The target was the energy transducer TonB from Trinickia: MAKQPPSASASSSAIPEHQASAVVASEAQTEPIFNAAYLHNPAPDYPPMALQRRWEGTVLLKVRVLADGRAEQVTVITSSGHASLDDAAVQAVTAWRFIPARRAGEAIDGWVHVPLVFKAE

The starting binder was a nanobody, numbered sequentially along its chain: QVQLVESGGGLVQAGGSLRLSCAASGRTSSIFSVGWFRQAPGKERDIVAAINWETGSTYYADSVKGRFTISRDNAKNTVYLQMNSLKPEDTAVYYCNAPLLTVRRGRLEESWGQGTQVTVSS

Backbone model:
Amino acid sequence: MAKQPPSASASSSAIPEHQASAVVASEAQTEPIFNAAYLHNPAPDYPPMALQRRWEGTVLLKVRVLADGRAEQVTVITSSGHASLDDAAVQAVTAWRFIPARRAGEAIDGWVHVPLVFKAE
Amino acid sequence: QVQLVESGGGLVQAGGSLRLSCAASGRTSSIFSVGWFRQAPGKERDIVAAINWETGSTYYADSVKGRFTISRDNAKNTVYLQMNSLKPEDTAVYYCNAPLLTVRRGRLEESWGQGTQVTVSS
């Protein structure tokens, strides 16, 4: 058994620093992706008062997307300037489906920013 | 408000390569992501690959992983699908799609291209 290569085992132990790429590999994960045509996601309701007043703006949301594509957590990062538009965006996106994040081909939980632009036209 | 035009389809032998382009024009700042879809005769339209417009993060269907690469050129507002090691089962009309995260009266806007035929002969 003289040719049991202990160096192969020791090399794998010694290679964690060469496996600093393991940190890079974890950074190779994808982000969740939205596609309405594929996922049939409903549009936010435009609040009637906001539409009547022609309130517009962009709501930037941060969304935690589970490995099964469901939105678990939806947080307003940047307000549109109108709470009613922000709330409508959160309510709708909470019901959305996403293409989940992936790491090494496997679906995982992840985060994505979703900018929703409200136009009163 | 966003127009998408596909190009680059054609006839190729199995094992060959093609590069599809999806040129976007109009209000391209409204684009969140671009997806490539394909529809073979008698089948439903399926997602092939997608890319987040801002971050460049990508997704691939299992049937094309390792063979297809999606990329973007922001200066040209164009998304590419490089298709290598093509197989007869890749034969389909390929469409690009861009959801626009713009909300108007009960609807999220999106755009589709006209489609480009890819035929892979055995």

All structures and effects on binding described here came from computation, and none was measured.

The first candidate carried S33->T in CDR1, and its predicted affinity for the target was lower than that of the starting design, the initial reference. Binder S33 had hydrogen-bonded to the backbone of target F34. Threonine lost that bond and only grazed target I33, while binder P99 lost its packing against F34. The added methyl group probably kept the hydroxyl from settling into place.

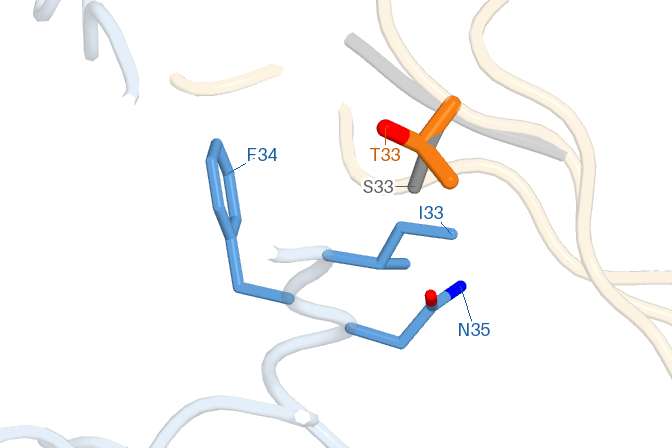
S33->T is shown with target I33, F34 and N35, with the old side chain in gray, the new one in orange and target residues in blue. Dashes in these pictures mark polar contacts in a single prediction; only those that persist from model to model count as bonds in the text.

The CDR3 pair L101->M and T102->Y looked like a large binding downgrade in silico. In the reference, L101 lay against target F34, W96, P115 and L116 and paired its backbone with V117, while T102 rested on target K119. The candidate could not be placed reliably, so its contacts were unknown and neither substitution could be singled out.

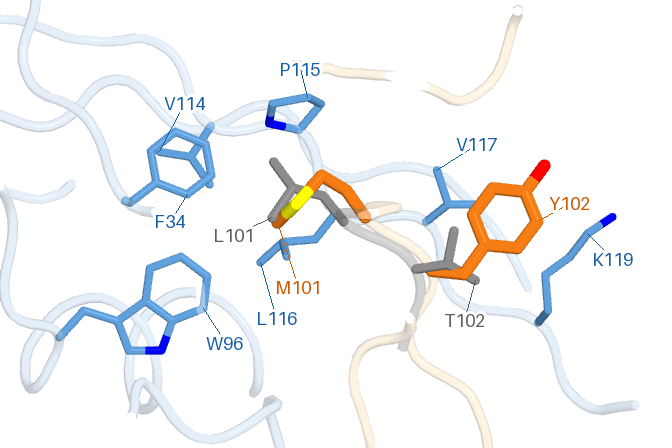
L101->M and T102->Y are shown with target F34, W96, V114 through V117, and K119.

Combining F32->M in CDR1 with R104->G in CDR3 seemed to hurt predicted binding severely. Binder F32 had packed against target F34 and P115, and R104 had lain along target K119 and formed a salt bridge with E121. No trustworthy pose emerged. Losing an aromatic ring, losing a charge or loosening the loop with glycine could each have contributed.

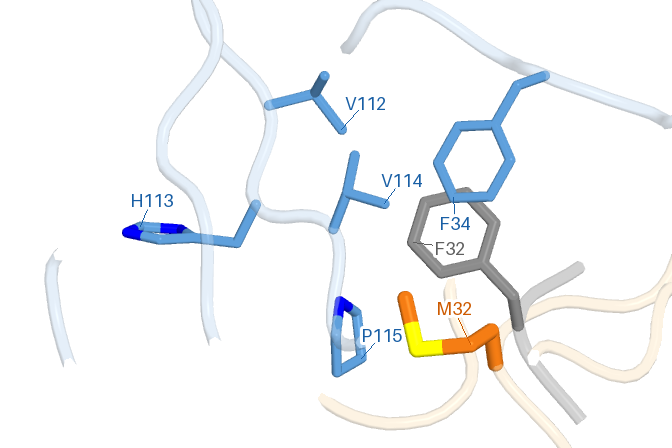
F32->M is shown with target F34 and V112 through P115.

The computed effect of L101->V alone was negative. Valine kept the backbone bond to target V117 and the contact with P115, but no longer reached F34, W96 or L116. Binder L108 also came off target P44. Being hydrophobic was apparently not enough here, since the side chain needed leucine's length to fill the patch.

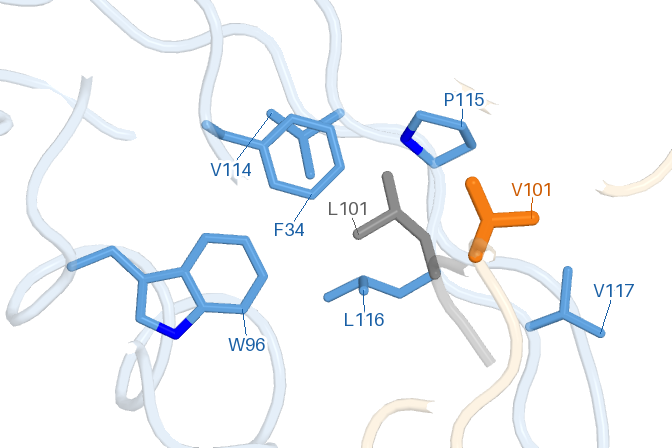
L101->V is shown with target F34, W96 and V114 through V117.

After V103->K in CDR3, the binder was predicted to hold the target far more loosely than the reference did. V103 had nestled against target P44 and F118, with its backbone bonded to V117 and K119. The lysine complex was too uncertain to interpret, although a long, charged side chain would be expected to suit this nonpolar spot poorly.

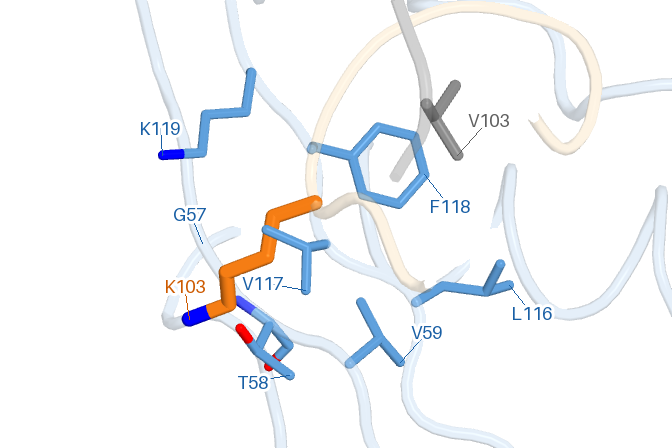
V103->K, laid onto the earlier design's pose, is shown with target G57 through V59 and L116 through K119.

With S57->H in CDR2 and E110->L in CDR3, engagement with the target was expected to be impaired. Binder S57 had touched target E31 and hydrogen-bonded to its backbone, whereas E110 had only brushed target A36 and A37. Histidine may have been too bulky to replace serine, but without a dependable pose or separate tests, the cause stayed open.

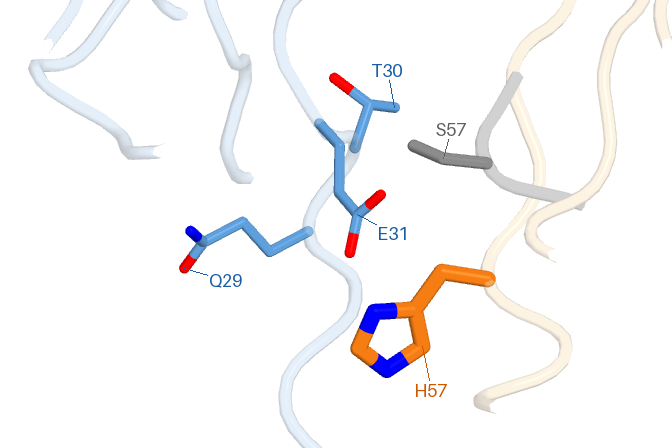
S57->H is shown with target Q29, T30 and E31.

After V103->F, the predicted affinity was lower. Phenylalanine preserved the backbone bonds and the contact with target P44, and it traded F118 for A43, W96 and L116. Meanwhile, binder L108 lost P44 and W96, and R104 lost its salt bridge to target E121. The ring seemed to take space from a neighbor, a reminder that one residue's new contacts can cost the interface elsewhere.

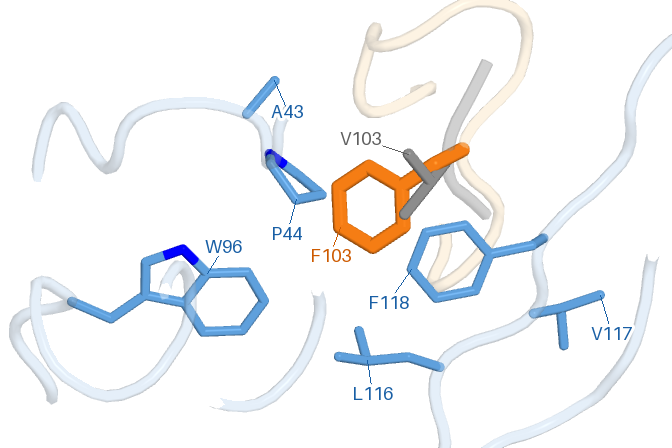
V103->F is shown with target A43, P44, W96 and L116 through F118.

Checked in silico, S57->D with L108->T looked like a major downgrade for binding, and the pose was unreliable. Aspartate would bring a negative charge near target E31, where serine had bonded to the backbone. Threonine would put a shorter, more polar group in CDR3 where leucine had covered target A43, P44 and W96. Either could have been responsible.

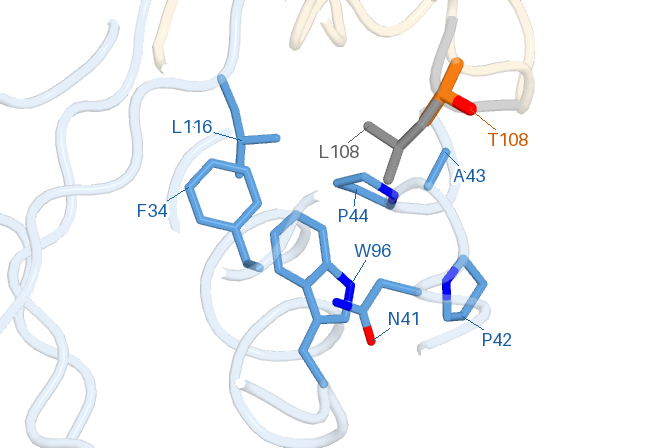
L108->T is shown with target F34, N41 through P44, W96 and L116.

The CDR2 substitution T55->S seemed to help binding in the model. Threonine had merely packed against target E31, but serine hydrogen-bonded to it. Binder N52 also gained hydrogen bonds to E31 and the backbone of target P32. Removing the methyl group plausibly let these polar groups line up with the target's loop. This candidate became the reference.

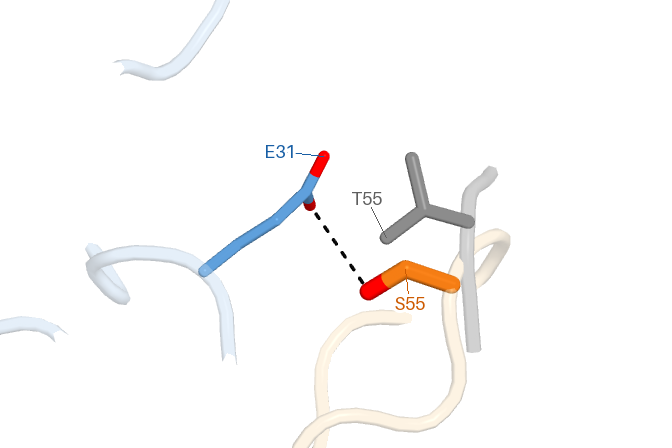
T55->S is shown with target E31.

On this new background, the predicted effect of S33->T was negative. The hydrogen bond from binder S33 to the backbone of target F34 disappeared again, and threonine made only glancing contact with F34 and N35. The change in CDR2 had evidently not made this site more tolerant.

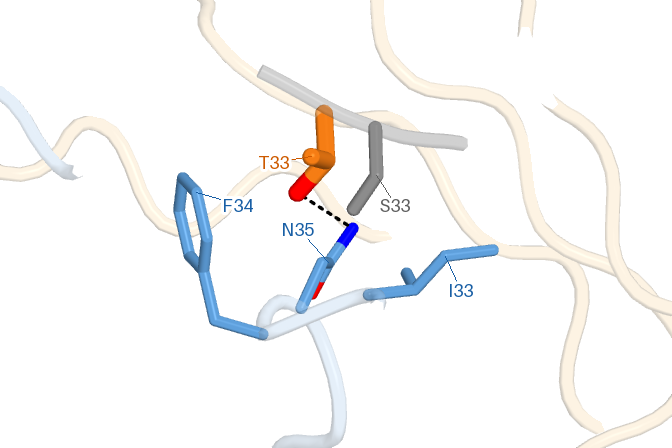
S33->T is shown with target I33, F34 and N35.

With S33->E, the modelled grip on the target was looser than the reference's. Glutamate kept a bond to the backbone of target F34, added one to that of N35, and packed against I33 and F34. Binder P99 shifted from F34 to N35, however, while N52 lost its bond to target P32 and L101 lost target W96. As with threonine, a side chain larger than serine appeared to disturb the fit.

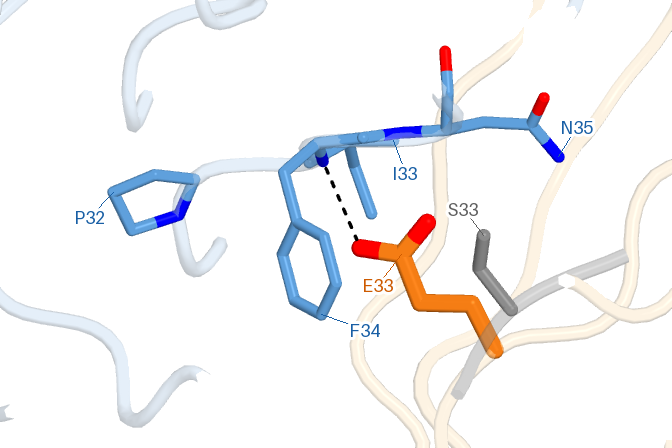
S33->E is shown with target P32 through N35.

Taking on F32->Y and S33->T together was predicted to impair engagement. Tyrosine retained the packing on target F34 and P115 and added a hydrogen bond to the backbone of H113. Threonine lay against target I33 without serine's bond to F34. Binder R104 gained packing on target E121, but binder N52, S57 and L101 lost their respective bond to P32, packing on E31 and contact with W96. Because S33->T was unfavorable alone, tyrosine's own effect remained unknown.

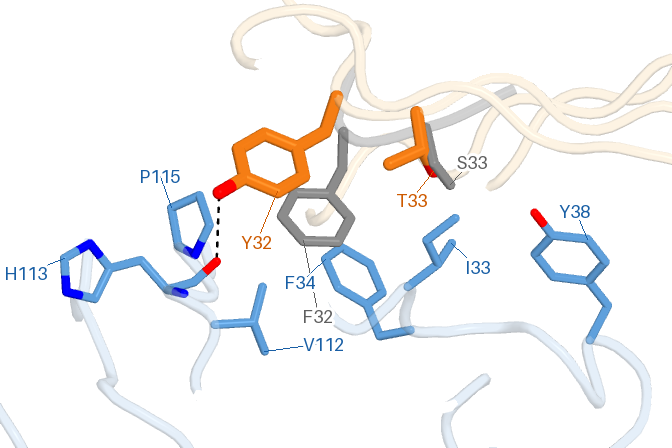
F32->Y and S33->T are shown with target I33, F34, Y38, V112, H113 and P115.

After G35->V in CDR1 and A50->V in CDR2, the computed affinity was much lower. V35 pressed against target N35, which glycine had scarcely touched, and V50 met target I33 as alanine had. Binder S33 and N52 lost their bonds to the target backbone at F34 and P32. The combined bulk may have pushed that loop away, outweighing the relief of a like-charge approach between binder R27 and target K119.

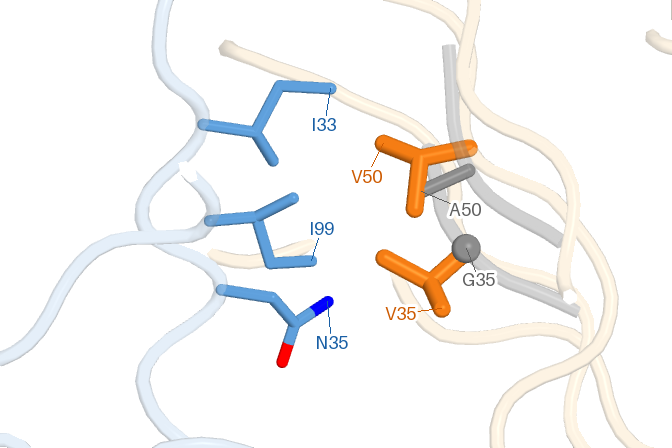
A50->V and G35->V are shown with target I33, N35 and I99.

S57->T with the CDR3 substitution P99->Q looked like a binding upgrade in silico. T57 kept serine's packing on target T30 and E31 and added I33, but gave up the bond to the E31 backbone. Q99 kept proline's contact with target F34 and also reached A36, in a short helix, hydrogen-bonding to its backbone. Binder N52 gained packing on E31, and L101 on target V114. Both substitutions entered the reference, though this comparison could not divide the credit.

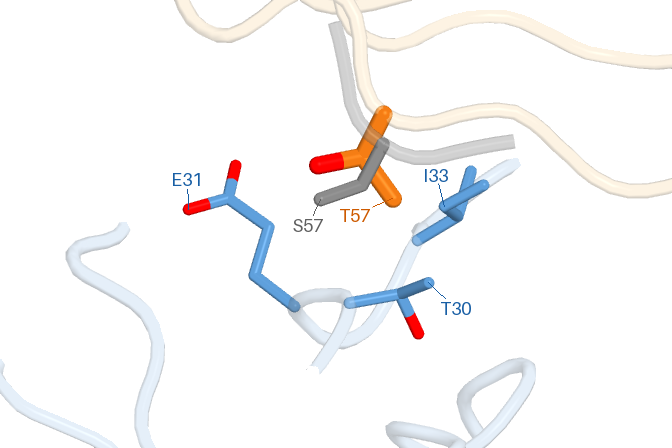
S57->T is shown with target T30, E31 and I33.

The reversion T57->S seemed to help predicted binding. Serine gave up target I33 but stayed against T30 and E31 and recovered the bond to the E31 backbone, which apparently mattered more. The candidate differed from the T55->S design only by P99->Q, so the gain over that design belonged to glutamine, whose amide offered hydrogen bonding that proline could not. The reversion was kept.

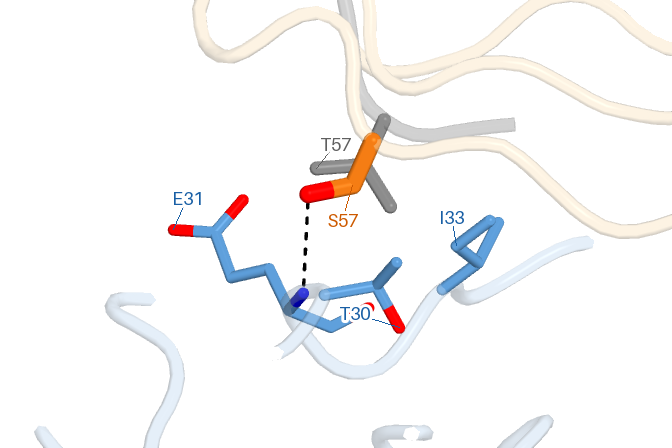
T57->S is shown with target T30, E31 and I33.

This was the best design overall. It carried T55->S and P99->Q, had a confidently modelled interface, and was predicted to bind far better than the starting nanobody: QVQLVESGGGLVQAGGSLRLSCAASGRTSSIFSVGWFRQAPGKERDIVAAINWESGSTYYADSVKGRFTISRDNAKNTVYLQMNSLKPEDTAVYYCNAQLLTVRRGRLEESWGQGTQVTVSS

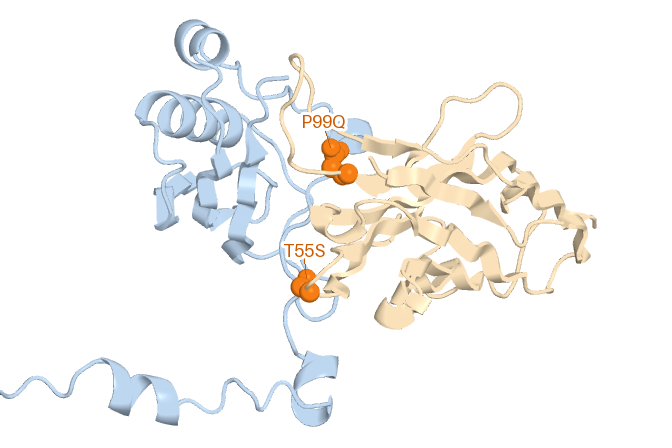
The final complex is shown with the target in pale blue, the binder in pale orange and the side chains that differ from the start as orange spheres.

Against this TonB, the predictions favored small polar side chains along the target loop from T30 to N35. That meant serine at binder positions 33, 55 and 57, with N52 and N97 supplying further hydrogen bonds. Glutamine was preferred to proline at binder position 99, where it reached the backbone of target A36.

They also favored a closely fitted nonpolar face. Binder L101 filled the patch around target F34, W96 and L116, and V103 sat against P44 and F118, both pairing their backbones with the target's strand around V117. Binder F32 and L108 flanked them, and framework F37, I47 and W112 covered target A37 and Y38. The R104 salt bridge was absent from the final model and so appeared dispensable.

The changes to avoid, by these predictions, were enlarging S33, shortening L101, putting bulk or charge at position 103, and enlarging G35 and A50 together. New contacts tended not to pay when they displaced existing packing or hydrogen bonds to the target's backbone.